Designing a minibinder against a Microbacterium HTH marR-type domain-containing protein

Target sequence: MPEPDRPEGGLGDAVRGLQDAMHGATIAIARAMGLNATDASALEHISYAQGQIGPTELGARLGISASSATEVVQRLVDSGHLERHRDERDRRRYVLVPTGAATDEVRTHLIPLRQRLDELEASFTASERTAIARYLCGAADVFRDATRNAPER

Starting binder sequence: MSEKLKEIKYPAKNFYGLFPGLFYILIAGAVNSSSKEEKEEFRRFLKDDSEELKEYYRELVEYYGSEEEARRTLRALREALRNALKAVS

In silico complex, binder last:
Amino acid sequence: MPEPDRPEGGLGDAVRGLQDAMHGATIAIARAMGLNATDASALEHISYAQGQIGPTELGARLGISASSATEVVQRLVDSGHLERHRDERDRRRYVLVPTGAATDEVRTHLIPLRQRLDELEASFTASERTAIARYLCGAADVFRDATRNAPER
Amino acid sequence: MSEKLKEIKYPAKNFYGLFPGLFYILIAGAVNSSSKEEKEEFRRFLKDDSEELKEYYRELVEYYGSEEEARRTLRALREALRNALKAVS
């Protein structure tokens, strides 16, 4: 019996579908944490910068004003997703870090997802996994090369 | 081997490529919940001559089948750890 047809557009249609699904999963996790998309994105950016991002830069990354970015931060603190710690180098400043509760919520959603992906990967041979990895990494390199070669000025 | 190193290695290997924003939340959380001794273990892991870092790099290369992806993941982990350790030191 023939297997269902693969998309004729090559592997690109599958990558698009995966991208959409991964984006949806991030949104779903944020909603499970009680966060809208802007608040979740703020939490991610702040965690990367460890609170060394000011309201002007955070607002630019979120597509909102600096004053709105300040409100987002306060909302995340009030909801128990961020906490302020004093900066050891300048005790007049604070660094913003995710709370233990926030990190536990993220872990609770991601570990089962990884486990289901492990089960999926186990259904492939080592040779098949190597070929899949080669495509995905190569595709990522293509996109990164486009970004590096973008006109400056 | 400390269980805290696993708390940063597991998310780097398994989630950075899929959910880089959530990965940063997990790394920040692991550092902020770590003891003084565990933070020092993270600092040793970050040193240029760290055998743990070299072995982890080899693990990532084998896992991804790509030195470029292993380097990107390791760079992201090291940067996230440095930021988090700087913030709480």

All structures and effects on binding described here are informed guesses from a structure prediction model, not measurements.

Mutant 1. For L26M with A28P, the model expects binding to fall sharply. Both substitutions lie in the binder's second helix. Met26 keeps leucine's contact with target Val106 but trades Arg107 for Leu110, while Pro28 rests on target Pro98 as alanine did. These modest changes explain little. Proline lacks the backbone NH that a helix needs, so distortion is a plausible cause. The starting design remains the current lead.

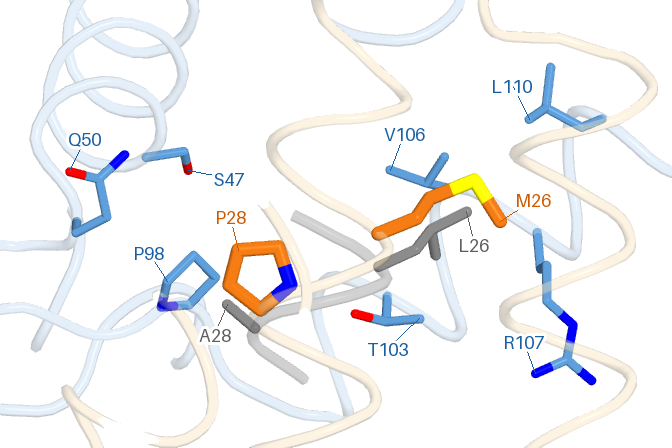
L26M and A28P near target Pro98, Val106, Arg107 and Leu110, with old side chains gray, new ones orange and target residues blue. Dashes in these pictures mark polar contacts in a single prediction; the description keeps to bonds found in a majority of the models.

Mutant 2. Think of L22F with A28Q as a predicted downgrade to binding. In helix 2, Phe22 retains target Val106 and Leu110 and also reaches Thr26 and Ile29. Gln28 extends to target Val97, which binder Asn32 stops touching. The larger side chains may crowd the interface, though the contacts give no clear explanation. Neither is kept.

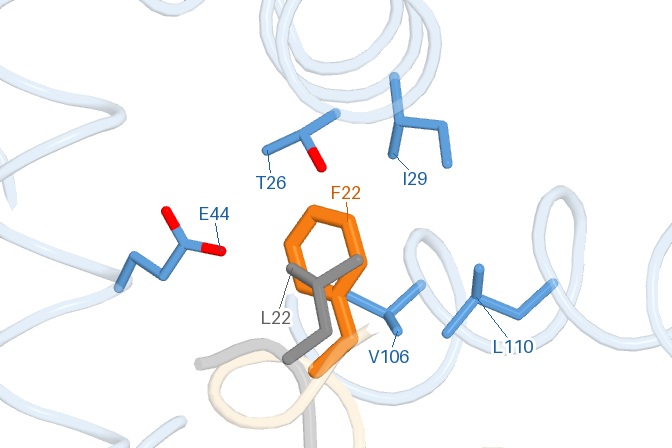
L22F beside target Thr26, Ile29, Val106 and Leu110.

Mutant 3. Per the model, binding after Y10I, L26H, E79R and S89V moves far downward from the current lead. The polar His26 gives up leucine's packing on target Val106 and only grazes Arg107. In helix 5, Arg79 meets target Gln50, abandoning glutamate's hydrogen bond to Tyr48. The binder shifts, and Ile10 settles against target Arg114 as binder Asn14 and Phe15 leave it. The terminal Val89 makes no lasting contact. Losing a hydrophobic anchor at 26 may be part of the cost.

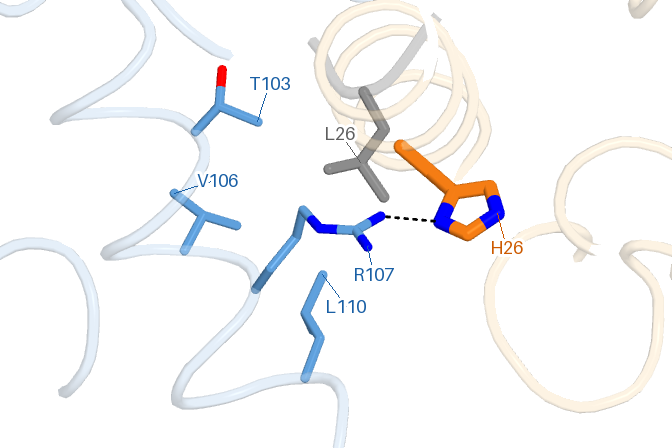
L26H with target Thr103, Val106, Arg107 and Leu110.

Mutant 4. Here's what A28Y with A87P does to this binder: it greatly lowers predicted affinity. Tyr28 covers target Val97 as well as Pro98, and binder Asn32 again loses Val97. Pro87, in helix 5, lacks alanine's contact with target Val95. Bulk at 28 and a helical proline are both suspects, and the current lead stands.

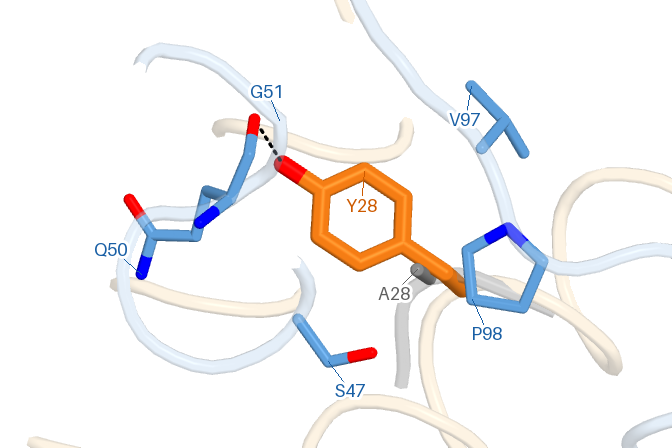
A28Y near target Ser47, Gln50, Val97 and Pro98.

Mutant 5. Binding of the target after L22V with L26M is predicted to improve. The shorter Val22 holds target Val106 but releases Leu110, which the flexible Met26 picks up alongside Val106 and Arg107. New backbone hydrogen bonds link binder Gly21 and Tyr24 to target Ser47, and binder Asn14 to target Arg114. The pair may seat helix 2 more comfortably, and this becomes the current lead. Since Met26 is tolerated here, proline looks the likelier problem in mutant 1.

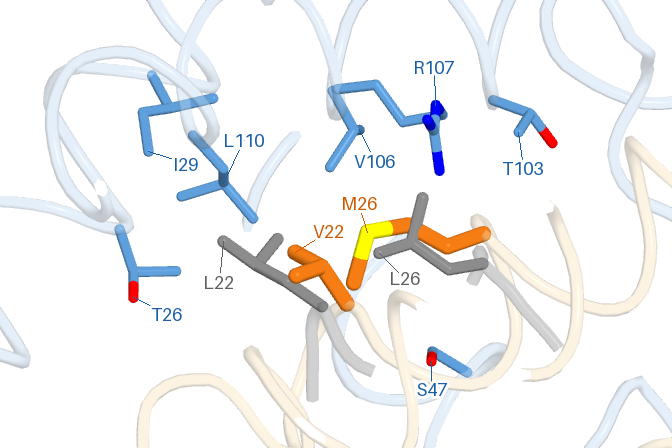
L22V and L26M with target Ser47, Val106, Arg107 and Leu110.

Mutant 6. For F15Y with Y24F, the model expects binding to drop steeply. In helix 1, Phe15 lies against target Leu110, Ile111 and Arg114, whereas Tyr15 leaves the first two for Leu113 and Leu117. Phe24 preserves tyrosine's packing on target Ser47, Gln50 and Pro98, but loses the hydrogen bonds to Ser47 and the Gln50 backbone. One hydroxyl is added at a greasy site and another removed from a polar one, and either could be costly.

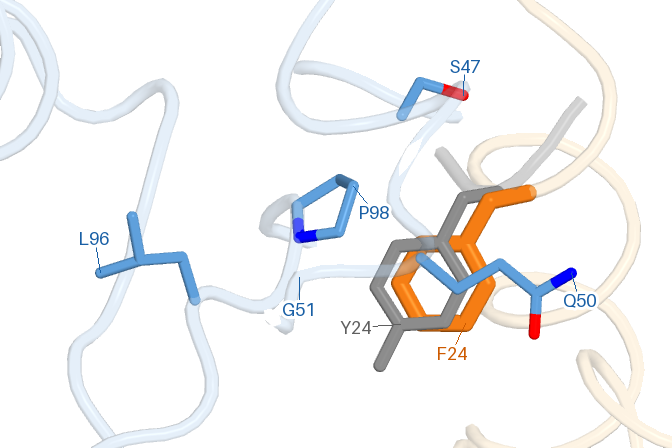
Y24F beside target Ser47, Gln50 and Pro98.

Mutant 7. Think of L18K with Y24N as a major downgrade to predicted binding. The model cannot place this mutant reliably, so only the old contacts guide us. Lysine puts a charge where Leu18, in helix 1, touches target Met22. Asparagine is probably too small to replace the Tyr24 ring across target Ser47, Gln50 and Pro98.

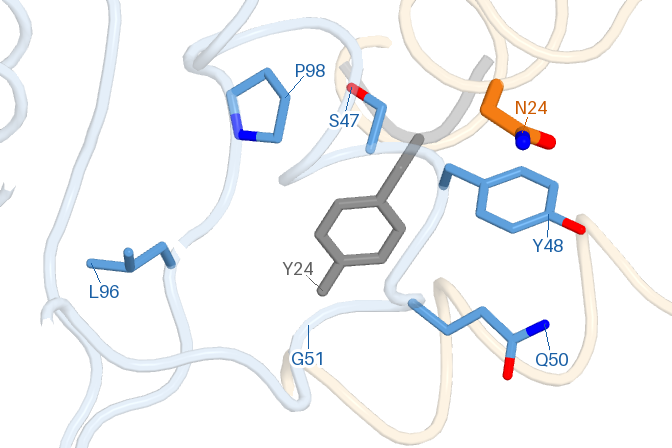
Y24N with target Ser47, Tyr48, Gln50 and Pro98.

Mutant 8. Per the model, binding after V22A, Y24R, G29E and R72A moves steeply downward, and no dependable arrangement of the complex emerges. The substitutions shorten the side chain touching target Val106, remove the Tyr24 ring and delete binder Arg72's salt bridge to target Asp141. They also add bulk at Gly29, whose backbone hydrogen-bonds to target Thr103. Blame cannot be divided among the four.

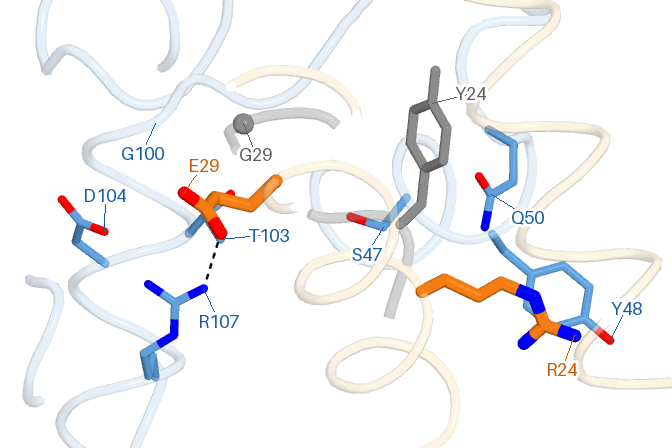
Y24R and G29E near target Ser47, Gln50, Gly100 and Thr103.

Mutant 9. Here's what G29K, E68R, R72K and N83D do to this binder: they sharply lower predicted affinity. Again the binder's position is uncertain. In helix 5, Arg68 replaces a glutamate unfavorably near target Asp141, Lys72 conserves the positive charge, and Asp83 replaces an asparagine that hydrogen-bonds to target Gln50. The first two seem mild. Mutants 8 and 9 both replace Gly29, hinting that there is little room beside target Thr103.

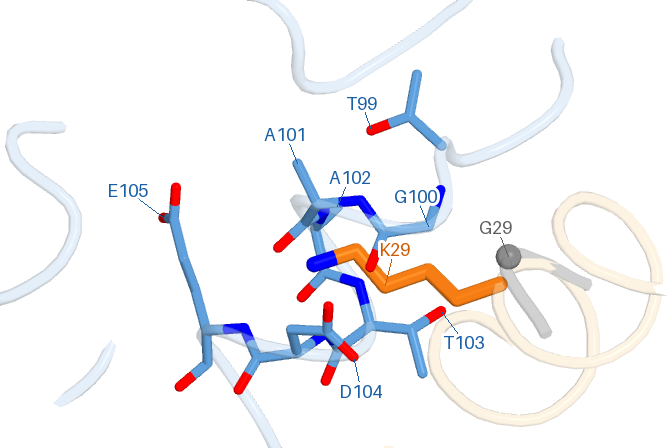
G29K, laid onto the earlier design's pose, beside target Thr99, Gly100 and Thr103.

Mutant 10. Binding of the target after A30E with N83L is expected to deteriorate. In helix 2, Glu30 keeps the backbone hydrogen bond to target Thr103 and adds a salt bridge to Arg107. Leu83 touches target Gln50 but cannot hydrogen-bond to it as asparagine does, and binder Tyr63 loses its bond to target Arg114. These losses may outweigh the new charge pair. The current lead is still mutant 5.

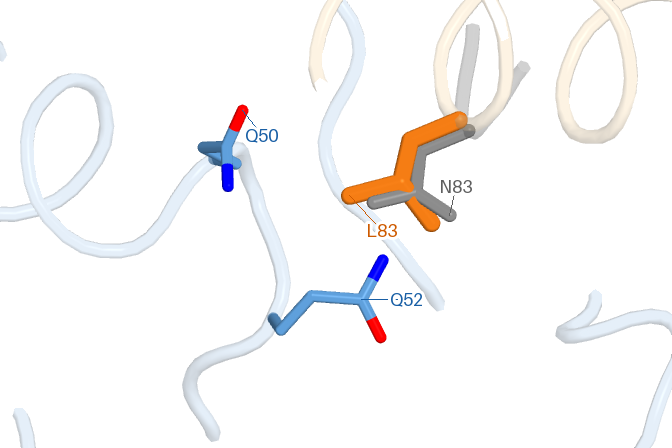
N83L beside target Gln50 and Gln52.

Mutant 11. For P20K with Y24I, the model expects binding to fall a long way, and it finds no trustworthy placement. Pro20 only brushes target Ser47 and Tyr48, though its rigidity may help start helix 2. Isoleucine offers neither the flat ring nor the hydroxyl of Tyr24. Four different replacements of this tyrosine now accompany large predicted losses, although none is tested alone.

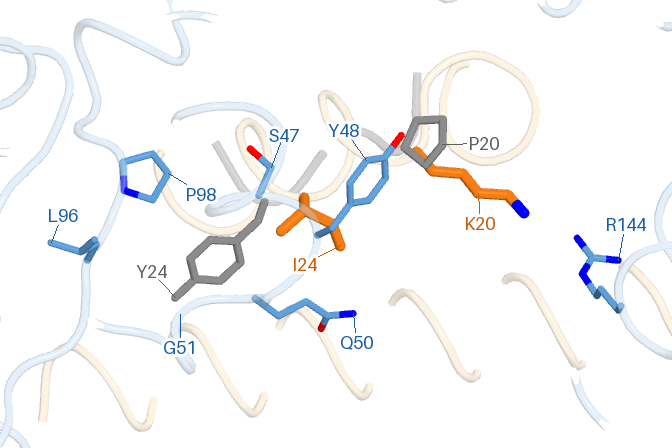
P20K and Y24I near target Ser47, Tyr48, Gln50 and Pro98.

Mutant 12. Think of F15Y with Y63S as a severe predicted downgrade to binding. Tyr15 stays on target Leu110 and Arg114 but loses Ile111. Ser63, in helix 4, no longer makes tyrosine's hydrogen bond to target Arg114. Both Tyr15 mutants give up Ile111, suggesting that this hydrophobic patch prefers a ring without a hydroxyl.

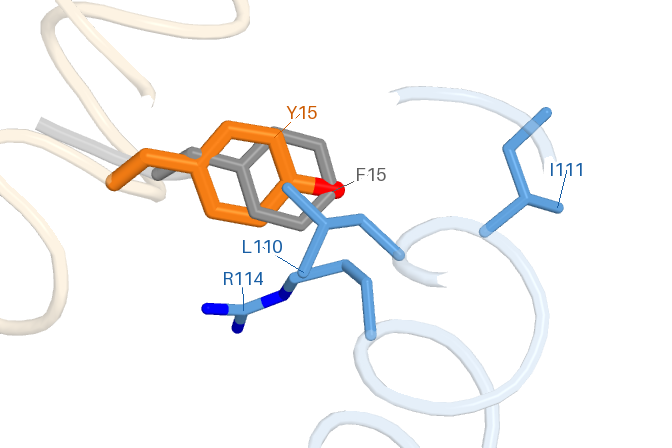
F15Y beside target Leu110, Ile111 and Arg114.

Mutant 13. Per the model, binding after P11D with A30S moves upward from the current lead. Pro11, in helix 1, scarcely reaches target Arg107, whereas Asp11 lies against it and forms a salt bridge. Ser30 retains the backbone hydrogen bond to target Thr103, and binder Met26 adds another. Charge pairing and the removal of a helical proline are plausible benefits, though serine may contribute. Both substitutions enter the current lead.

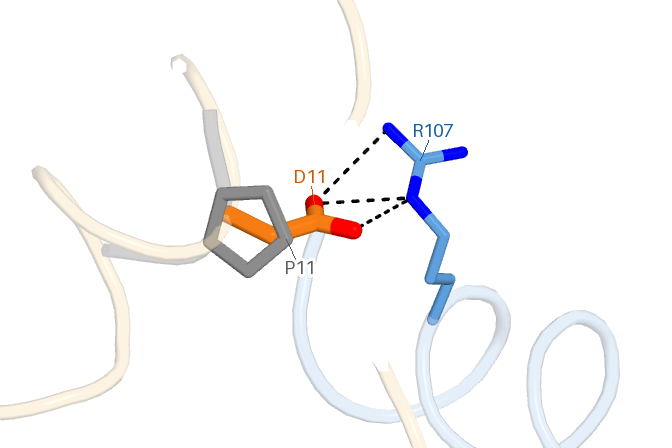
P11D beside target Arg107.

Mutant 14. Here's what K9I, V22L, A28G and A84F do to this binder: they raise predicted affinity. Ala84, in helix 5, has no persistent target contact, but Phe84 spreads across Ser47, Gln50, Gly51, Val97 and Pro98. Gly28 largely withdraws from Pro98, perhaps making room for that ring. Leu22 regains target Leu110, and position 9 stays off the interface. The added packing may compensate for hydrogen bonds lost from binder Gly21 and Tyr24. All four substitutions are carried forward.

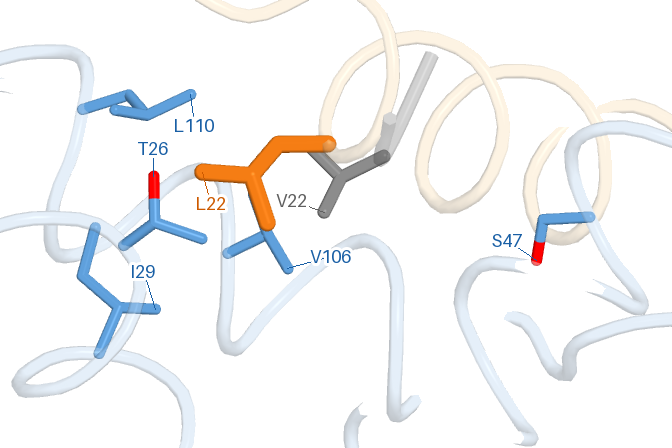
V22L with target Thr26, Ile29, Val106 and Leu110.

Mutant 15. Binding of the target after G29I with F84T is predicted to deteriorate greatly. Ile29 presses on target Pro98, Thr99 and Thr103, which glycine only skims, while Thr84 keeps just a faint touch on Val97. Binder Leu22 also loses target Val106, and binder Tyr24 loses Gln50. Bulk at 29 may wedge helix 2 away just as the aromatic anchor at 84 disappears. Neither substitution is kept.

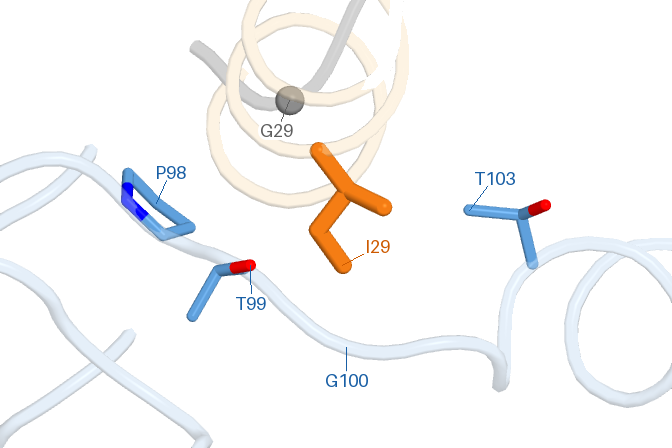
G29I beside target Pro98, Thr99, Gly100 and Thr103.

The best design overall is mutant 14, with a confidently modelled interface and far better predicted binding than the start. It carries K9I, P11D, L26M, A28G, A30S and A84F, with position 22 back at leucine.

Final binder sequence: MSEKLKEIIYDAKNFYGLFPGLFYIMIGGSVNSSSKEEKEEFRRFLKDDSEELKEYYRELVEYYGSEEEARRTLRALREALRNFLKAVS

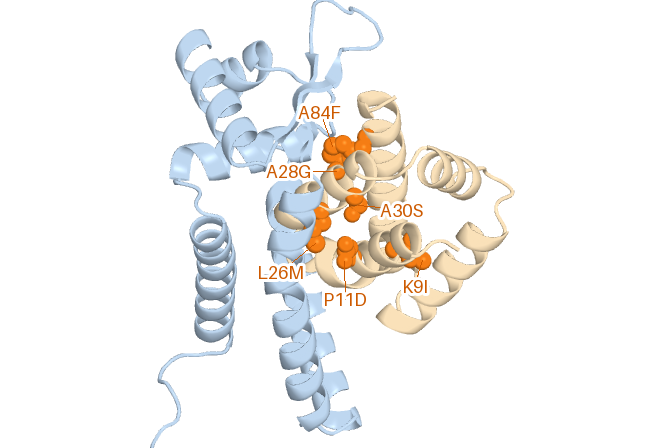
The whole final complex, with the target pale blue, the binder pale orange and side chains that differ from the start as orange spheres.

What does this target want? Every mutant combines substitutions, so preferences at single positions are inferences. The predictions favor hydrophobic side chains along target Met22 and the helix bearing Val106, Leu110 and Ile111: binder Phe15, Leu18 and Phe19, leucine or valine at 22, and methionine at 26. Binder Ile25 extends this packing to target Leu43 and Ser47. They also favor two aromatic rings, binder Tyr24 against target Ser47, Tyr48 and Gln50, and binder Phe84 between Gln50 and Pro98.

Around these anchors, the predictions favor an acidic residue at binder position 11 facing target Arg107, and asparagines at 32 and 83, the first hydrogen-bonding to target Glu83 and His85 and the second to Gln50. Binder positions 28 to 30 fare best when small, with glycine at 29. The predictions argue against bulk there, new prolines within helices, polar replacements at 15, 18 or 26, and any of the tested replacements for Tyr24.